A nanobody against a clostridial head-tail connector protein

The site on this Clostridium head-tail connector protein poses a mixed chemical problem. Hydrophobic side chains on its helices lie between an acidic patch and a loop rich in serine and asparagine, so a partner must cover nonpolar surface while accommodating charges and exposed backbone.

The target sequence: MTNYFRELTLNEAKKHLRVYHDEDDELIKMYINISQSLMDGLVGTNYYYNSKDVEMSKLLQLMYVADMYENSNSFVTSDTQKNKMAINILHLLSLSKPQE

The starting nanobody: QVQLVESGGGLVQAGGSLRLSCAASGYTDSIRLMGWFRQAPGKEREGVAAMIFGNDAPLYADSVKGRFTISRDKGKNTVYLQMDSLKPEDTATYYCAARVQTSPGYPKLHWGQGTQVTVSS

Folding the sequences together gives this model.
């Protein structure tokens, strides 16, 4: 089985967050690491062996990083549509099968 | 400008415990997050634990989950890091950080000066 796992990069996260300075880099890296561990704890690591599911996991990871970053910036109320999308992606990742 | 003062570092044997504190002063009503980062010699600084003030939700690096606990005093801008079951690999300078939102600028991370934690075998 081919392992398609890749890390979300700091640059990807900063582009998504629209952060153009370096002063929060260490915080954003912490969110990247935490979100990776959270996803793997919730759905396991079977999705590593499906390249489409790995890329879908990065979309979910960006949602987690943005939520953590926005919550540390302001008192933002939850976005119900974001929550529904995150739940759906978690479900699909938990059912992931190796691609072949 | 927010000021952060760490305390509680020291030398401890493996398996021991330490409790770090960080007290924030200035602009404290604007603090959205406080947390702990660490840097061992020759390594990059890494996040250890953080608390988002809106819902007091704790966040932990995987390497410390189950051993470290972040907490805060209600009504104060002081956070604590209870460090149990310490290992030699936890040896580092521990920095308190706070994310502050002010009206004239975008929010940014502010740092304390650090406190040394050394865990001996």
């Amino acid at each position: 089985m081919t392992n398609y796992f890749r890390e979300l990069t700091l640059n990807e996260a900063k582009k998504h967050l629209r952060v153009y300075h370096d002063e929060d880099d260490e915080l954003i890296k912490m969110y990247i690491n935490i979100s990776q561990s959270l996803m793997d704890g919730l759905v396991g690591t079977n999705y590593y062996y499906n390249s489409k599911d790995v890329e879908m996991s990065k979309l979910l990871q960006l949602m987690y990083v943005a939520d953590m970053y926005e919550n540390s910036n302001s008192f933002v109320t939850s976005d119900t549509q974001k929550n529904k999308m995150a739940i759906n992606i978690l479900h699909l990742l938990s059912l992931s099968k190796p691609q072949e | 400008q927010v000021q952060l003062v760490e305390s509680g570092g020291g030398l401890v044997q493996a398996g021991g415990s330490l409790r770090l504190s960080c007290a924030a002063s200035g602009y404290t009503d604007s603090i959205r997050l406080m947390g702990w980062f660490r840097q061992a010699p020759g390594k990059e600084r890494e996040g250890v634990a953080a608390m988002i003030f809106g819902n007091d939700a704790p966040l932990y690096a995987d390497s410390v989950k189950g051993r470290f606990t972040i907490s805060r005093d209600k009504g104060k801008n002081t956070v604590y890091l209870q460090m149990d079951s310490l290992k030699p690999e936890d040896t580092a300078t521990y920095y308190c950080a706070a994310r502050v939102q002010t009206s004239p600028g975008y929010p940014k991370l502010h740092w304390g000066q650090g406190t040394q934690v050394t865990v001996s075998s």

All structures and outcomes here are computed predictions, untested by experiment. Numbering runs sequentially along each chain, without an antibody scheme. Each variant is built on the current lead, the best binder so far, and compared with it.

The first variant is F53I/K108R. In the binder, F53 of CDR2 has no steady target contact, while K108 of CDR3 lies against target E23. The pair is predicted to reduce binding. No reliable pose emerges, and since arginine keeps the charge, the contacts offer no clear explanation.

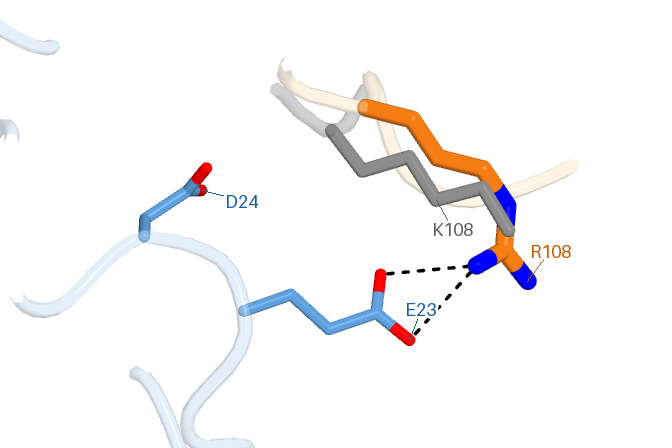
K108R near target E23 and D24, with the old side chain gray, the new one orange and target residues blue. In every panel, a dashed line is a polar contact in that particular model; the discussion ignores those that don't recur across predictions.

A50G/Q101D/Y106E/P107K changes CDR2 and CDR3. A50 rests on target M30 and P107 on target N73, while Q101 and Y106 graze target N73 and H21, respectively. This variant is expected to show weaker binding than the current lead. Its placement is uncertain; lost packing or added acids near an acidic surface could be responsible.

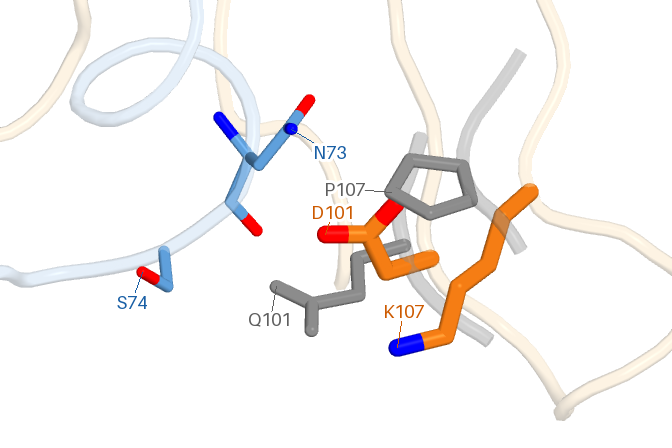
P107K and Q101D overlaid on the earlier pose, near target N73 and S74.

K108E reverses the charge of the lysine lying against target E23. On this prediction, it would make binding weaker. The complex is poorly defined, but repulsion from target E23 and D24 is a plausible cause.

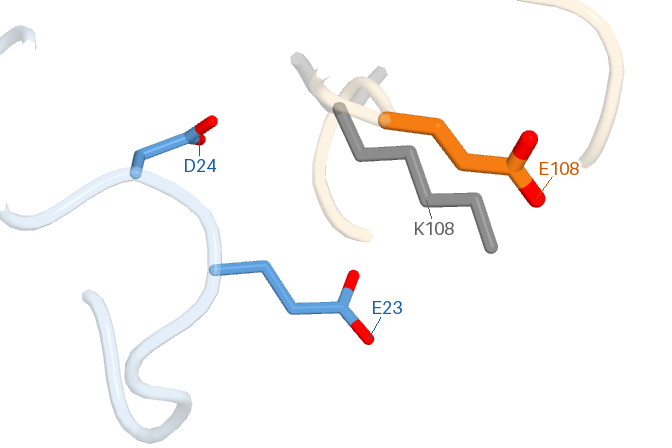
K108E overlaid on the earlier pose, near target E23 and D24.

K108S puts a short, neutral side chain at the same contact with target E23. The binder bearing it underperforms the current lead in the model. Again no pose is dependable. Serine brings no repulsion, which suggests that the lysine's charge or reach is itself useful.

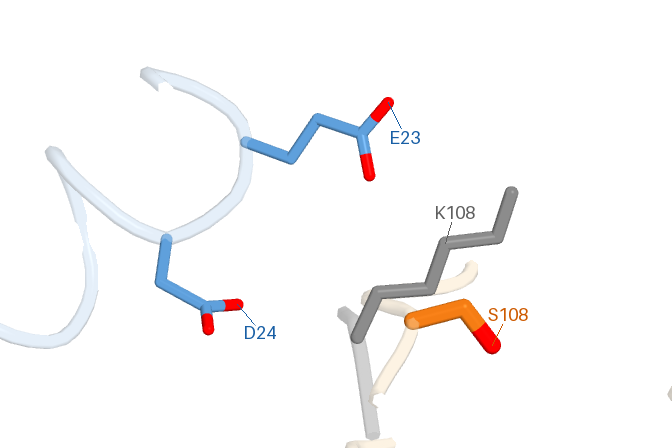
K108S overlaid on the earlier pose, near target E23 and D24.

I52F/P107Y introduces aromatic rings where I52 of CDR2 meets target N71 and P107 of CDR3 meets target N73. Predicted binding is greatly improved, and this becomes the current lead. F52 reaches target M68, while Y107 only brushes target E70. Binder L59 gains target I34 and binder R99 hydrogen-bonds to the backbone of target Y69, although R32 and L33 of CDR1 lose some packing. Better coverage of the hydrophobic helices may explain the gain, but neither substitution can be credited alone.

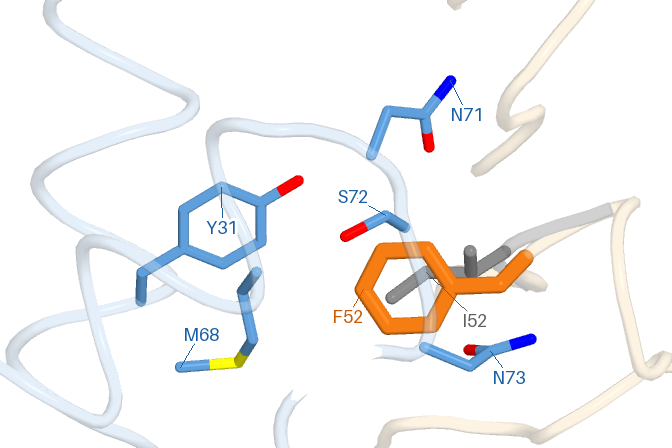
I52F among target Y31, M68, N71, S72 and N73.

F52I/R99D removes the ring on target M68 and replaces the CDR3 arginine that lies on target Y69 and bonds to its backbone. The binder's modelled hold on the target is much weaker, with no settled pose. Aspartate cannot donate that hydrogen bond and brings negative charge toward target D24, probably compounding the loss of the ring.

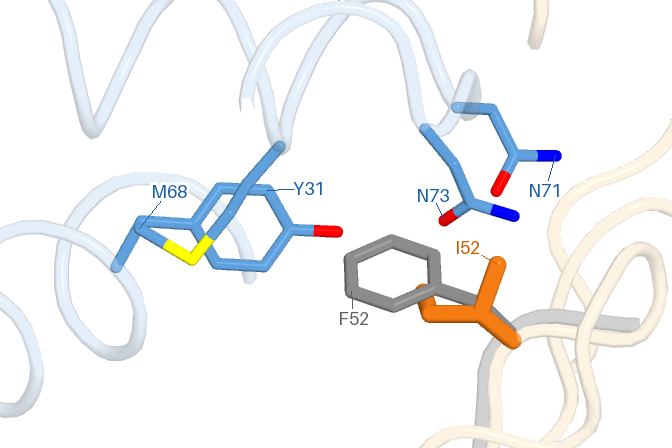
F52I overlaid on the earlier pose, near target Y31, M68, N71 and N73.

F53I now comes alone, at a CDR2 position without steady target contact. In this binder, it is predicted to boost binding and is carried forward. I53 makes no steady contact either, so the interface does not explain the gain; an effect on loop shape is possible.

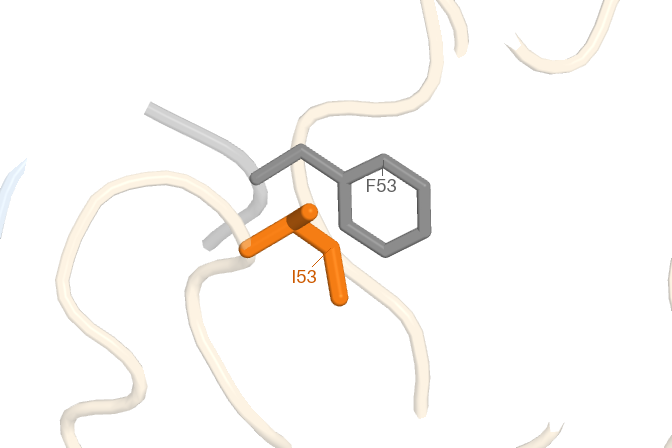
F53I, with no target residue close enough to be drawn.

R99G/Y107A strips back CDR3, where R99 lies on target L27 and Y69 and bonds to the Y69 backbone, and Y107 skims target E70, N71 and S72. This variant is expected to show far weaker binding than the current lead. It cannot be placed reliably. Losing the arginine, the more engaged residue, is the likelier cause.

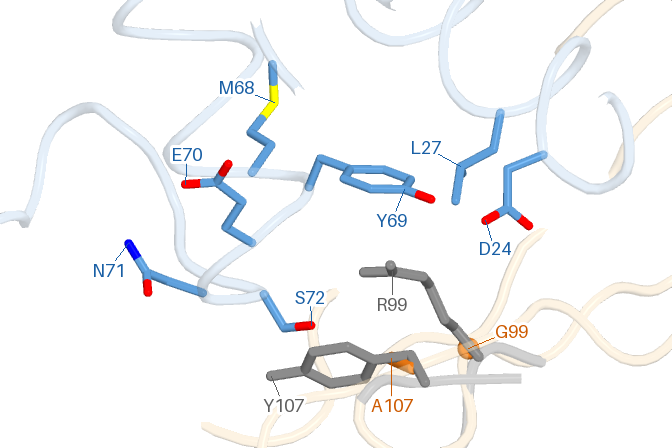
R99G and Y107A overlaid on the earlier pose, near target D24, L27 and M68 through S72.

R32K/F52I/G54K/K108S spans all three CDRs. R32 contacts target S72, F52 covers target M68, S72 and N73, and K108 forms a salt bridge with target E23; G54 has no steady partner. On this prediction, the set would make binding much weaker. K32 only grazes target S72, and the other new residues make no steady contact. Losing both the ring's packing and the salt bridge probably accounts for much of the decline.

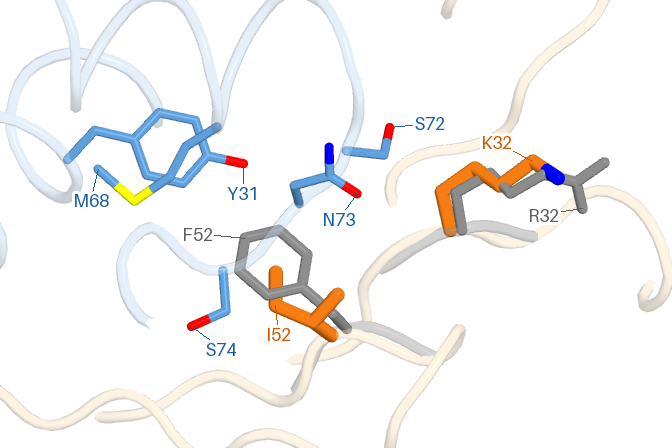
F52I and R32K near target Y31, M68, S72, N73 and S74.

F52Q exchanges the ring on target M68, S72 and N73 for a flexible amide. The binder bearing it falls far short of the current lead in the model. Q52 makes only glancing contact with target M68 and S72, and binder R32 loses its packing on S72. Glutamine apparently gives up the ring's contacts without supplying a hydrogen bond in return.

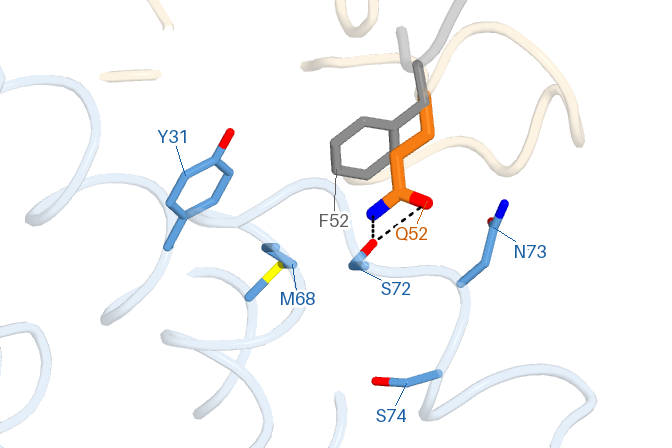
F52Q near target Y31, M68, S72, N73 and S74.

A57F/S103G/G105R/K108R alters A57 of CDR2 and S103 and G105 of CDR3, none in steady contact, along with the lysine paired with target E23. Predicted binding is improved, and all four substitutions are kept. F57 lies on target F75 and V76, R108 preserves the salt bridge, and G103 and R105 have no steady partners. Binder F52 gains target F75, binder R32 regains target N73, and binder G54 forms a backbone-to-backbone hydrogen bond with N73. Closer engagement of this target loop is the likely benefit, though F57 is not tested alone.

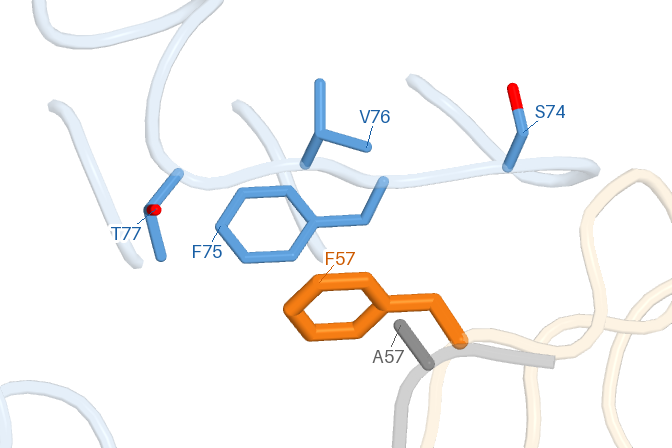
A57F beside target S74, F75, V76 and T77.

F52Y/G54E/N55Q/L109Y falls mostly on CDR2. F52 covers target M68 and N73 through F75, G54 bonds to target N73, and N55 lies on target S74 and bonds to the F75 backbone. L109 of CDR3 lightly touches target E23, D24 and L27. The binder's modelled hold is much weaker, and its pose is unresolved. Larger side chains may crowd the closely fitted loops.

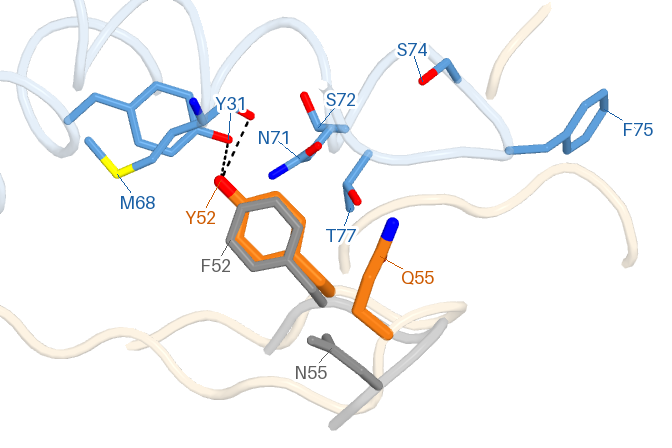
F52Y and N55Q near target Y31, M68, N71, S72, S74, F75 and T77.

F52L/G54L/L59A/R99Y replaces the same ring and glycine, together with L59 of CDR2, which sits on target Y31, I34 and M68, and R99, on target L27 and Y69. In this binder, the combination is predicted to reduce binding sharply. No credible pose remains. Alanine probably leaves the hydrophobic patch uncovered and tyrosine lacks arginine's charge, but the causes cannot be separated.

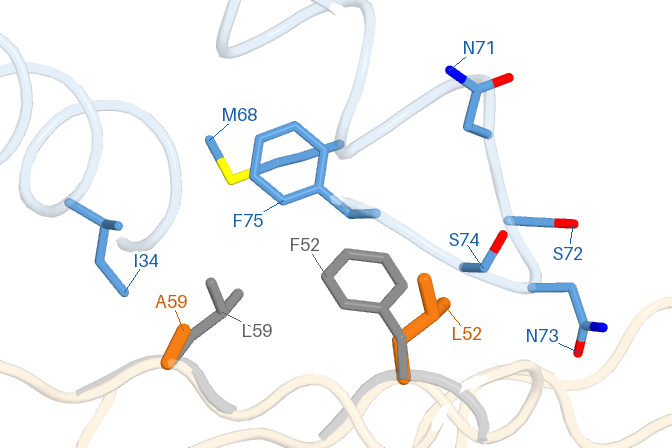
F52L and L59A overlaid on the earlier pose, near target I34, M68 and N71 through F75.

F52N/I53S makes CDR2 more polar, where F52 covers target M68 and N73 through F75, and I53 grazes target N73. This variant is expected to show stronger binding, and it becomes the current lead. N52 gives up target M68 but lies against N73 and F75 and hydrogen-bonds to the F75 backbone; S53 still only grazes N73. Binder L33 and L59 gain target F75, binder N55 shifts its bond to the target S74 backbone, and binder Y107 loses a bond to target S72. Asparagine, shorter than glutamine, may place its amide better, although S53 and the intervening changes to the lead could also matter.

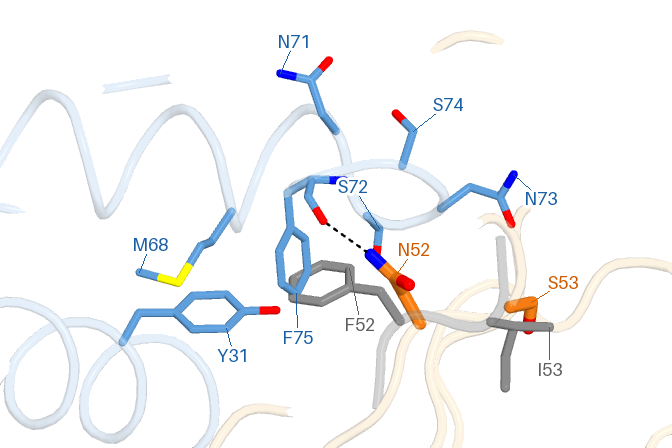
F52N and I53S near target Y31, M68 and N71 through F75.

G54I/L59V/Y107P/L109G alters G54 and L109, whose backbones bond to target N73 and E23, respectively, as well as L59, on target Y31, I34, M68 and F75, and Y107, on target S72. On this prediction, it would make binding much weaker. No pose is trustworthy. Valine has less reach than leucine, and the other substitutions may distort the loop backbones.

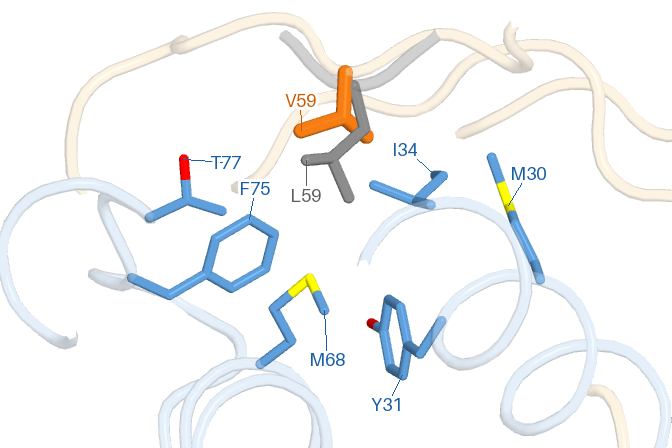
L59V overlaid on the earlier pose, near target M30, Y31, I34, M68, F75 and T77.

A50G removes only the methyl group resting on target M30. The binder bearing it greatly underperforms the current lead in the model, and its placement becomes uncertain. That methyl may fill a snug space against the methionine, or glycine may loosen the start of CDR2.

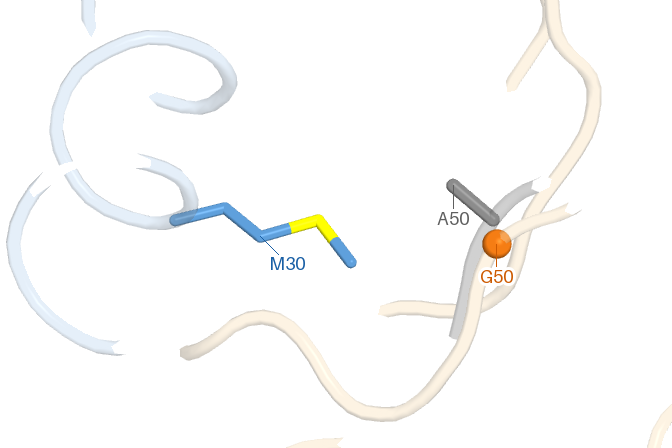
A50G beside target M30.

R32Y/F57I/L59I/R108I replaces R32 on target S72 and N73, F57 on target F75 through T77, L59 on the hydrophobic patch, and R108, paired with target E23. Predicted binding is severely impaired, with no dependable pose. Isoleucine cannot form the salt bridge, and its branched shape may fit poorly at binder positions 57 and 59.

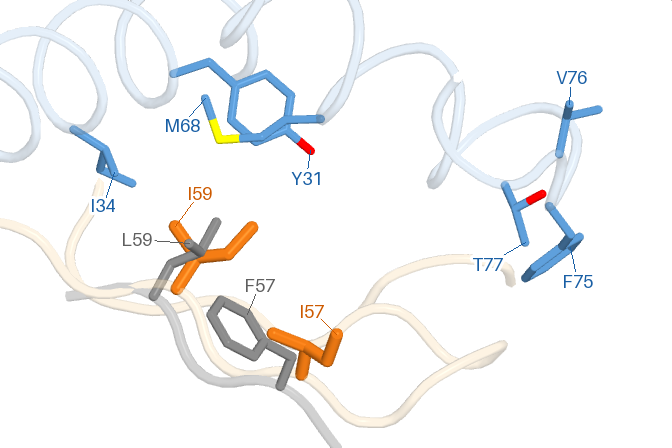
L59I and F57I near target Y31, I34, M68, F75, V76 and T77.

S53H/R99V changes a serine that grazes target N73 and the arginine that now pairs with target D24, lies on L27 and Y69, and bonds to S72 and the Y69 backbone. The binder's modelled hold is much weaker. No pose stands out, probably because valine cannot reproduce arginine's polar network, though histidine may contribute.

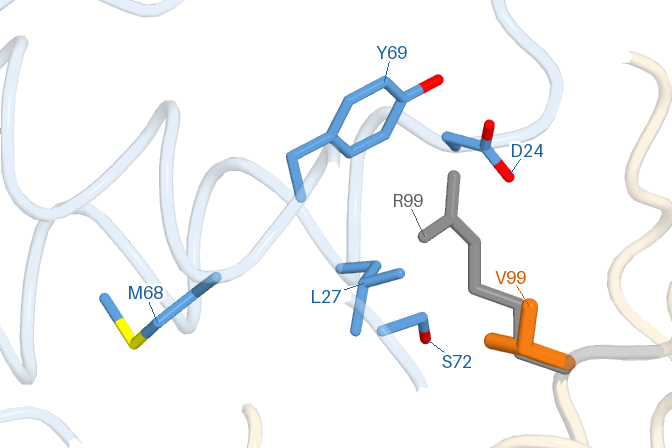
R99V overlaid on the earlier pose, near target D24, L27, M68, Y69 and S72.

The best design overall is the F52N/I53S variant, which differs from the start by I52N/F53S/A57F/S103G/G105R/P107Y/K108R. It has a confidently modelled interface and is predicted to bind far better than the starting nanobody.

Its sequence: QVQLVESGGGLVQAGGSLRLSCAASGYTDSIRLMGWFRQAPGKEREGVAAMNSGNDFPLYADSVKGRFTISRDKGKNTVYLQMDSLKPEDTATYYCAARVQTGPRYYRLHWGQGTQVTVSS

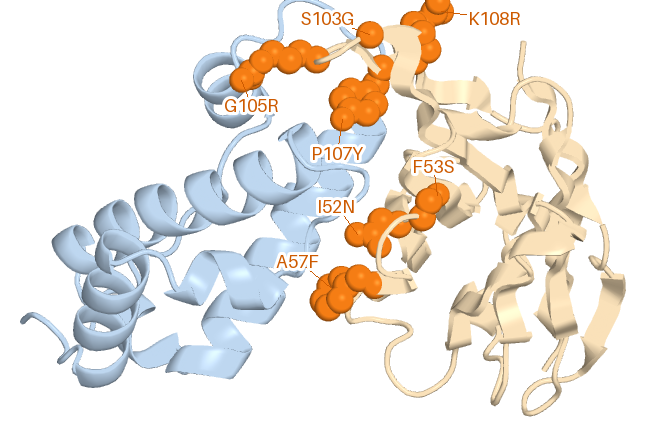
The final complex, with the target pale blue, the binder pale orange and side chains that differ from the start as orange spheres.

The predictions favor long, positive side chains facing the acidic patch, with binder R99 at target D24 and binder R108 at target E23. On the helices they favor close nonpolar fit: binder A50 on target M30, and binder L59 on target Y31, I34 and M68. The binder's framework adds untested contacts, with F37, R45 and W111 around target E26, and E44 paired with target K29.

Along the target loop from S72 to V76, the predictions favor backbone hydrogen bonds from binder N52, G54 and N55, with aromatic cover from F57. Binder position 52 can serve through phenylalanine packing or a well-placed asparagine. The single substitutions argue against glycine at binder position 50, glutamine at 52, and glutamate or serine at 108. Replacing binder R99 or L59, or enlarging G54, also looks unfavorable, although that evidence comes only from combined substitutions.